Student: The target is a DUF3467 domain-containing protein from Thermaceae: MSEVSQVPELRVDIDRETALGKYANFAIFSHQKNEFYLDFALMQPGGQPNQVVAVVTSRIITSPQHAKALLRSLAENIQRYEETYGVIPEAMDTSKA

The starting minibinder is: GATVRLSKVKDVSGKDLYILNIYAKRWPPYDDYDDDDEEYVSAVGEFYSLKEVILFARAFAKAYGVEEEFEKHLKEFLKQQ

Backbone model:
Amino acid sequence: MSEVSQVPELRVDIDRETALGKYANFAIFSHQKNEFYLDFALMQPGGQPNQVVAVVTSRIITSPQHAKALLRSLAENIQRYEETYGVIPEAMDTSKA
Amino acid sequence: GATVRLSKVKDVSGKDLYILNIYAKRWPPYDDYDDDDEEYVSAVGEFYSLKEVILFARAFAKAYGVEEEFEKHLKEFLKQQ
């Protein structure tokens, strides 16, 4: 008698526009009671000489519970990066941890 | 109130990379929101041009009404450069 556990095949899709990505040099995090906003933006000069514009190119809306879990997941991924490639430099005024 | 801070790190190639941090209750200050609405904004950006990052930081400091605190910070930051 043969028993085989069936595990579904995982498939991850990304459409072409999403795969191109969006450059951002600025991130903005904010919240209301039930929502976190994770915004990525490009800071640039405005259309007038004394104007500055933050252009939000991507906004992700998620729950506070998910945002907290995401922070932890990102920290783990960064730790793996640093184990492989070395410590990511930070501001120098932290003399010792 | 709001806080606008500049700092500097080295990127992977050893170049100076300027970091702008902003912490505020709103993004940007608005009159339209209820006083009981609590919203917290934290922002972080990276820039290779010192001239650009100072321009952006000053714009935020003006928008949040914290120019005096920021100019004091900027003076200290520039002395360390």
């Amino acid at each position: 008698m043969s028993e085989v556990s069936q595990v579904p095949e995982l498939r991850v899709d990304i459409d072409r526009e999403t795969a191109l990505g969006k450059y951002a040099n600025f991130a903005i995090f904010s919240h209301q009671k039930n929502e976190f906003y994770l915004d990525f933006a490009l800071m640039q000069p405005g259309g007038q000489p004394n104007q500055v514009v933050a252009v939000v190119t991507s906004r992700i809306i998620t729950s506070p519970q998910h945002a907290k879990a995401l922070l932890r997941s990102l920290a783990e991924n960064i730790q793996r990066y640093e184990e492989t490639y070395g410590v990511i430099p930070e501001a120098m005024d932290t003399s010792k941890a | 109130g709001a806080t606008v801070r500049l700092s500097k790190v080295k990127d992977v190639s050893g170049k100076d990379l300027y970091i702008l941090n902003i912490y505020a209750k709103r993004w940007p200050p608005y009159d339209d929101y209820d006083d009981d609405d609590e919203e917290y904004v934290s922002a972080v950006g990276e820039f290779y041009s010192l001239k650009e990052v100072i321009l952006f930081a000053r714009a935020f400091a003006k928008a949040y009404g914290v120019e005096e605190e920021f100019e004091k910070h900027l003076k200290e930051f520039l002395k360390q450069q």

Tutor: All structures and outcomes here are computed predictions, unverified by experiment.

Student: Would the binder edit K8F disrupt binding?

Tutor: No, it enhances predicted binding. Either side chain only grazes target A91, but binder V9 and V12 gain contacts with target P89 and I88, so this first-strand edit may help indirectly. It is kept.

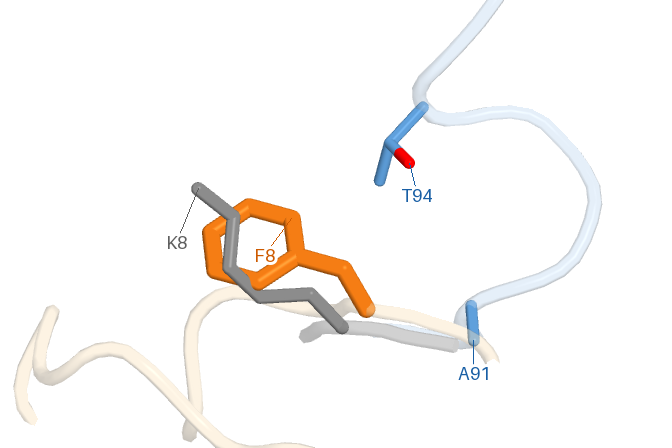
K8F beside target A91 and T94, with the old side chain gray, the new orange and target residues blue. The close-ups each come from a single predicted structure, whose polar contacts are dashed; the text follows the consensus of the predictions, so the two can differ.

Student: Is D11I+G45S+F60I a help, a hindrance, or neither?

Tutor: A large predicted hindrance, leaving no reliable pose. Previously, binder F60 lay against target F26 and M43, with binder G45 near that same ring. Shrinking one and enlarging the other may spoil the fit.

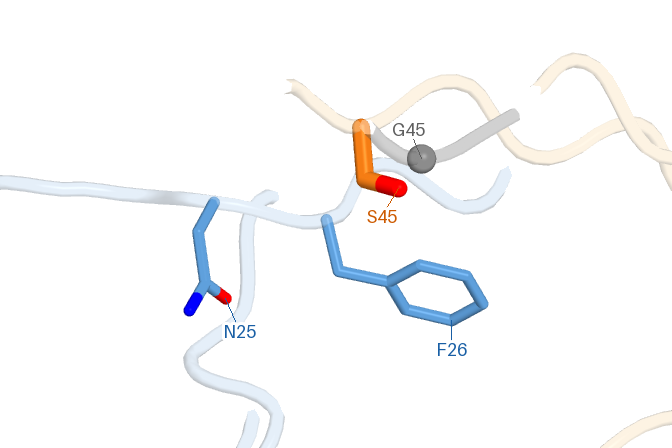
G45S beside target N25 and F26.

Student: Is F8K+V12I+E39Y predicted to improve on the best design so far?

Tutor: No, a step backward. Binder Y39 meets target Q32, but binder position 12 trades target I88 for Y81, and binder V9 loses target P89. Undoing K8F may contribute.

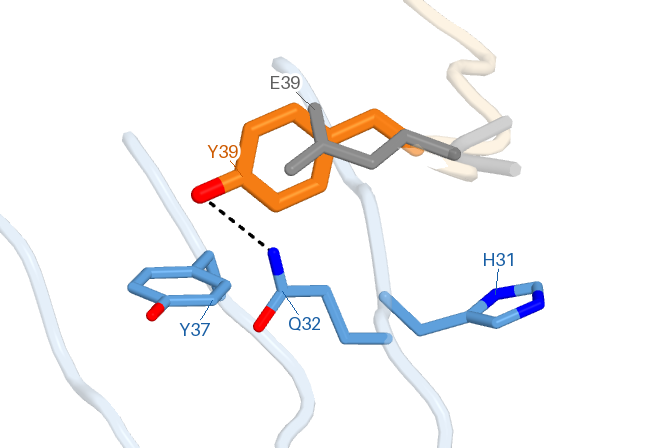
E39Y beside target H31, Q32 and Y37.

Student: Does V41L+S42A+V44I reduce affinity?

Tutor: Yes, modelled affinity decreases. On the binder's third strand, position 41 leaves target S30 and position 42 loses its backbone hydrogen bond to target F29. Binder I44 still bonds to target A27, but the strand pairing appears looser.

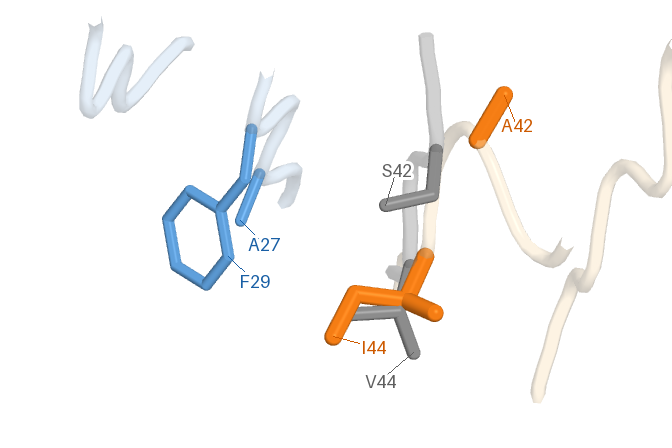
V44I and S42A beside target A27 and F29.

Student: Is the H73S mutant a weaker or stronger partner?

Tutor: Neither, by prediction. This second-helix position gains contact with target K96, and binder L6 bonds to target T94, without evident benefit. Only K8F carries forward.

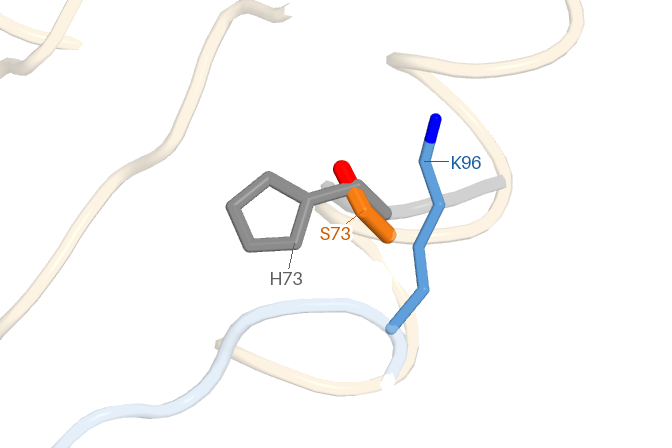
H73S beside target K96.

Student: Would V44Y+F47I+Q80A disrupt binding?

Tutor: Yes, predicted binding weakens. Binder position 44 keeps its backbone bond to target A27, and position 80 makes no lasting contact. Replacing binder F47 loses packing against target M43, perhaps because isoleucine lacks the ring's reach.

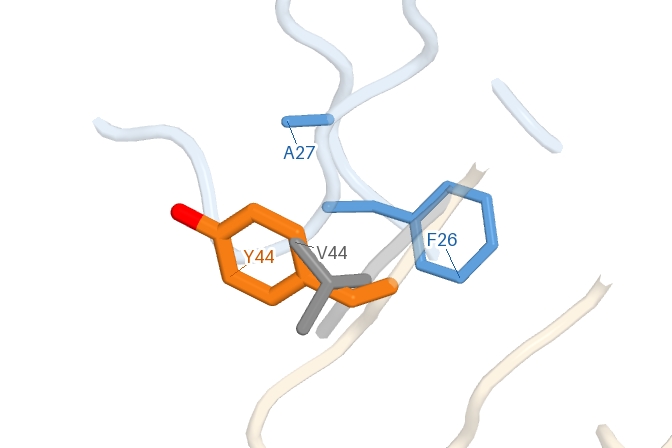
V44Y beside target F26 and A27.

Student: What is your verdict on F8K+E38S+S42L?

Tutor: A major hindrance, as modelled. Binder L42 retains the backbone bond to target F29, and binder position 38 still brushes target H31. Binder V12 loses target I88, but that hardly explains so large a drop.

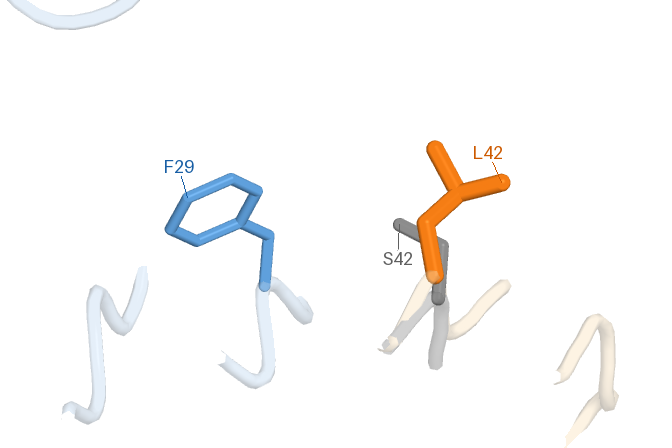
S42L beside target F29.

Student: Is K25D+P29F+F56I predicted to beat the best design so far?

Tutor: Yes, an improvement, and all three are kept. On the binder's first helix, I56 holds target M43 and V52, which suit a nonpolar side chain, while releasing Q44. Neither loop edit makes steady contact, though binder Y30, E46 and E52 gain packing against target V56, N25 and P45, respectively. No single edit can be credited.

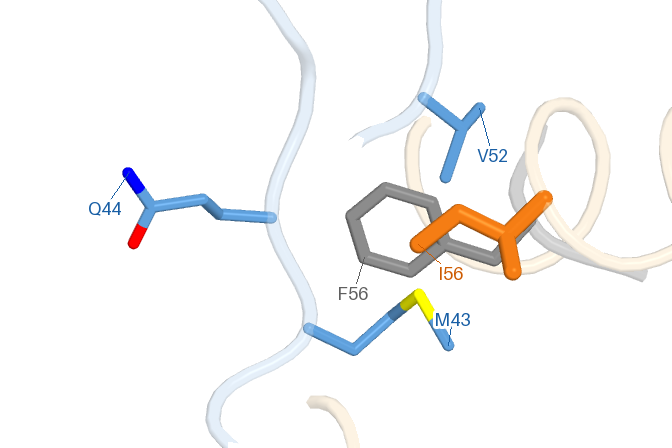
F56I beside target M43, Q44 and V52.

Student: Does S7A+E39Y+Q80Y reduce affinity?

Tutor: No, computed affinity increases, and these edits are kept too. Binder A7 nestles against target A91, M92 and D93, while binder Y39 and Y80 meet target S30 and T94. Binder D31 gains a salt bridge to target R59, and binder Y40 a backbone bond to target H31, extending the strand pairing. E39Y also appears in an earlier, weaker mutant, so its own contribution is unclear.

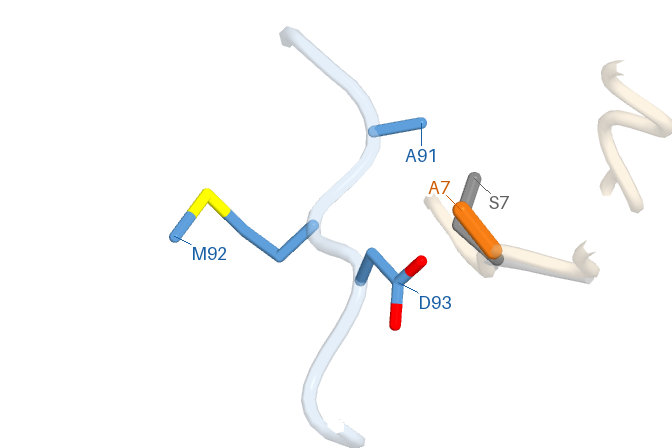
S7A beside target A91, M92 and D93.

Student: Does L6M+D31E+Y33F make a weaker or stronger partner?

Tutor: Apparently neither, in the model, so it is set aside. Binder M6 only skims target D93, and binder F33 meets target Q32. Binder E31 keeps the bridge to target R59 but approaches the negatively charged target D39, possibly offsetting any gain.

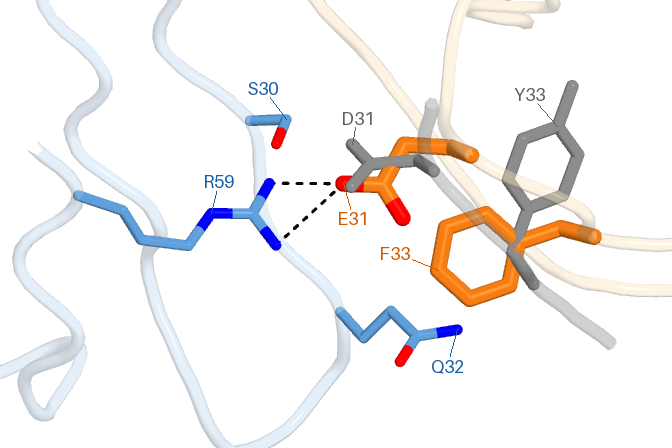
D31E and Y33F beside target S30, Q32 and R59.

Student: Would I19M+V41P+F47H disrupt binding?

Tutor: Yes, predicted binding suffers greatly. Binder M19 still meets target A91, but binder H47 gives up the packing against target F26 and M43. Proline lacks a backbone NH and may distort the third strand: the neighbouring bond to target H31 disappears.

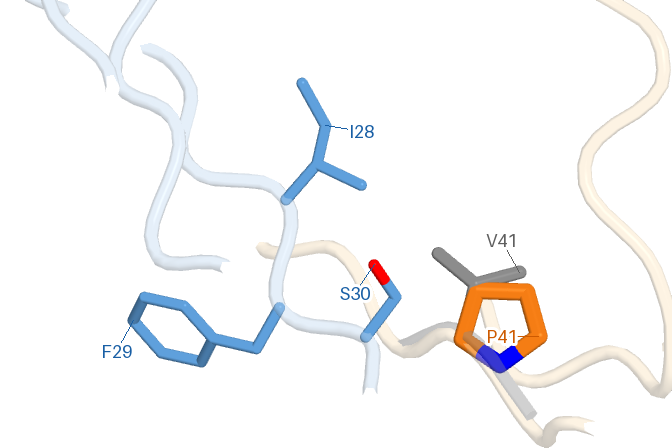
V41P beside target I28, F29 and S30.

Student: Is S42P a help or a hindrance?

Tutor: A severe predicted hindrance. A backbone bond to target F29 survives, but the binder loses its bond to target H31, its bridge to target R59 and some packing against target S30. Proline probably disturbs the strand and preceding loop.

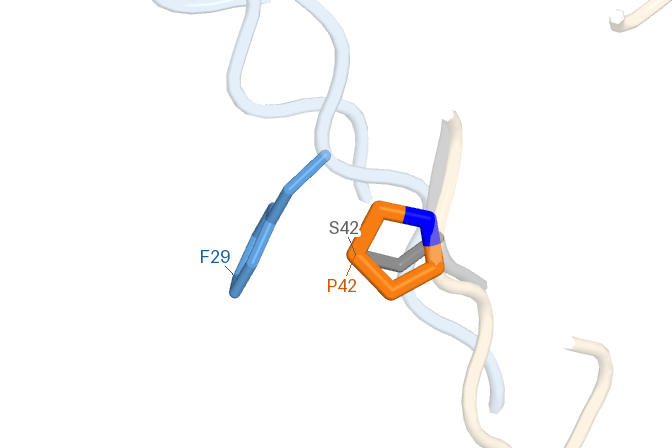
S42P beside target F29.

Student: Is R5Y+V41L+A43Q expected to improve on the best design so far?

Tutor: No, a long step backward. Binder position 5 swaps its salt bridge with target D93 for a hydrogen bond, and polar binder Q43 sits against nonpolar target F26 and I28. Either could hurt. Binder L41 keeps target S30, but the pose shifts, and binder A7 and I19 lose target A91.

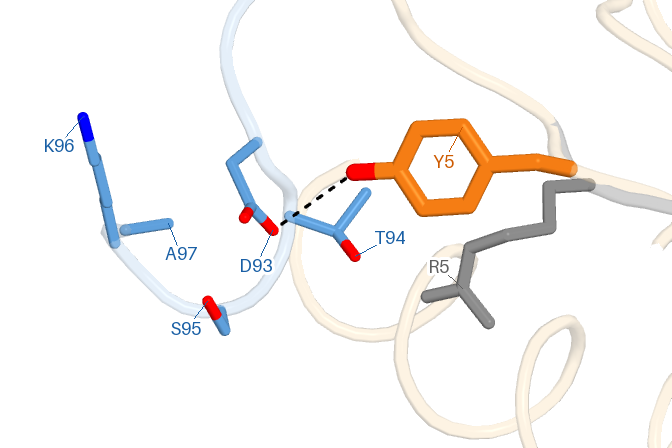
R5Y beside target D93, T94, S95, K96 and A97.

Student: Does W27Y+Y30K+K72L reduce affinity?

Tutor: Yes, predicted affinity falls sharply. In the binder's loop, Y27 gains a hydrogen bond to target D39, but position 30 loses target D39 and V56. The bridge to target R59 also goes, suggesting a displaced loop. Binder position 72 makes no steady contact either way.

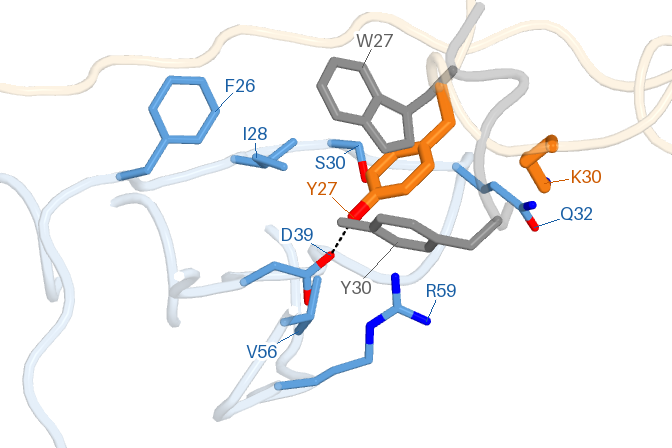
W27Y and Y30K near target I28, D39, V56 and R59.

Student: Is the A43L+E52Q+E76K mutant weaker or stronger?

Tutor: Weaker, by prediction. Binder L43 keeps target I28 but loses F26, perhaps being too bulky there. Binder Q52 leaves target P45, and binder Y30 loses target D39 and V56. Binder position 76 remains peripheral.

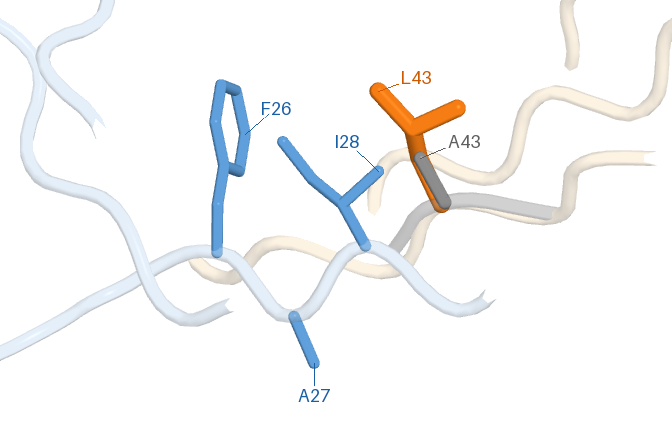
A43L beside target F26, A27 and I28.

Student: Would Y39F disrupt binding?

Tutor: No, modelled binding looks undisturbed. This loop ring still rests on target S30 and adds Q32, so the hydroxyl seems dispensable. The best design so far keeps tyrosine.

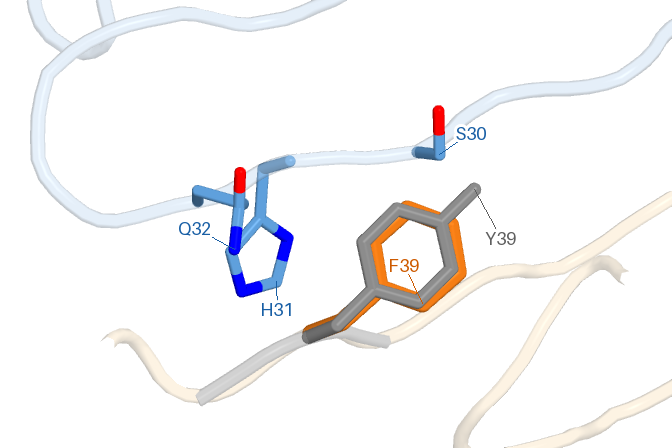
Y39F beside target S30, H31 and Q32.

Student: What is your verdict on V9D+D11K+F60L?

Tutor: A large computed hindrance. Binder D9 loses target P89 and puts negative charge beside target E90, while binder K11 hardly engages. Binder L60 loses the packing against target F26 and M43. Both repulsion and lost nonpolar contact could contribute.

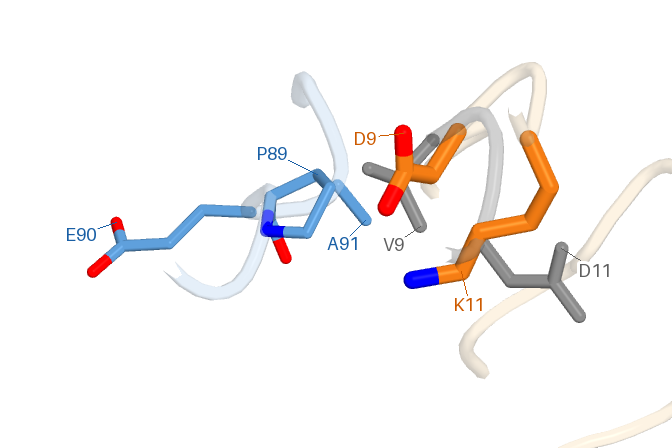
V9D and D11K beside target P89, E90 and A91.

Student: Is A7W+V44T+E52V predicted to be an improvement?

Tutor: No, a step backward. The edited positions keep their partners: target A91 to D93, A27 and P45, respectively. Binder I19 loses target A91, possibly crowded out by tryptophan, but the contacts leave the cause uncertain.

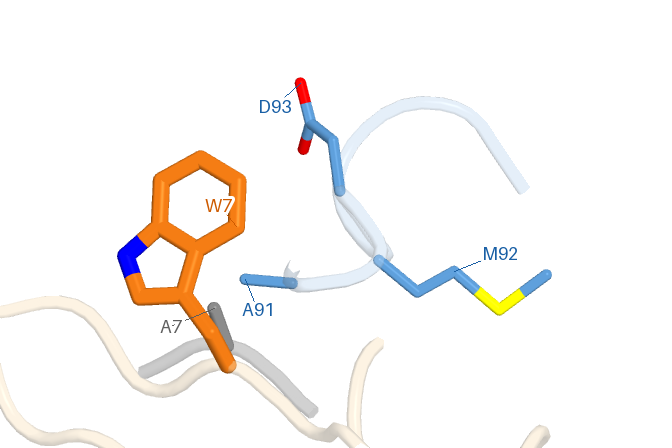
A7W beside target A91, M92 and D93.

Student: Which design is best overall?

Tutor: The one carrying S7A+K8F+K25D+P29F+E39Y+F56I+Q80Y, predicted to be far better than the start, with a confidently modelled interface: GATVRLAFVKDVSGKDLYILNIYADRWPFYDDYDDDDEYYVSAVGEFYSLKEVILIARAFAKAYGVEEEFEKHLKEFLKYQ

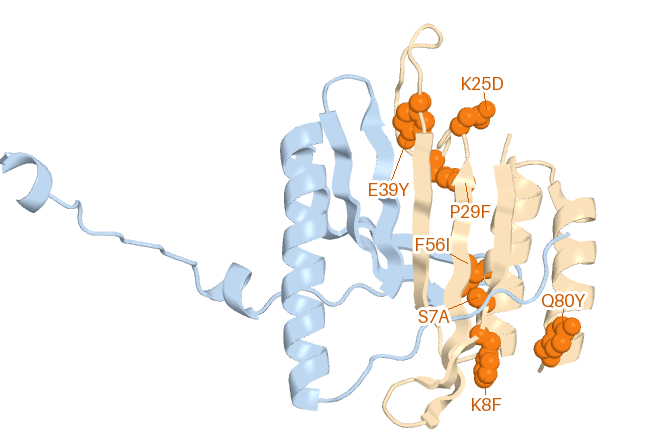
The final complex, with the target pale blue, the binder pale orange and changed side chains as orange spheres.

Student: What does this target want from a binder?

Tutor: The predictions favor strand pairing, with binder Y40, S42, V44 and E46 bonding through the backbone to target H31, F29, A27 and N25. Alongside, they favor nonpolar packing: small binder A43 against target F26 and I28, aromatic binder F47 and F60 against target F26 and M43, and binder I56 and A59 against target V52.

Along the target's tail, P89 to K96, they favor a binder with positive R5, small A7, aromatic F8 and Y80, and nonpolar V9 and I19. In the binder's loop, they favor Y30 by target D39 and V56, an acid at 31 facing target R59, and either tested ring at 39.

They disfavor proline in the pairing strand. Bulk at binder positions 7 or 43, charge at 9 or 30, and replacing phenylalanine at 47 or 60 also look best avoided, though that evidence comes from combined edits.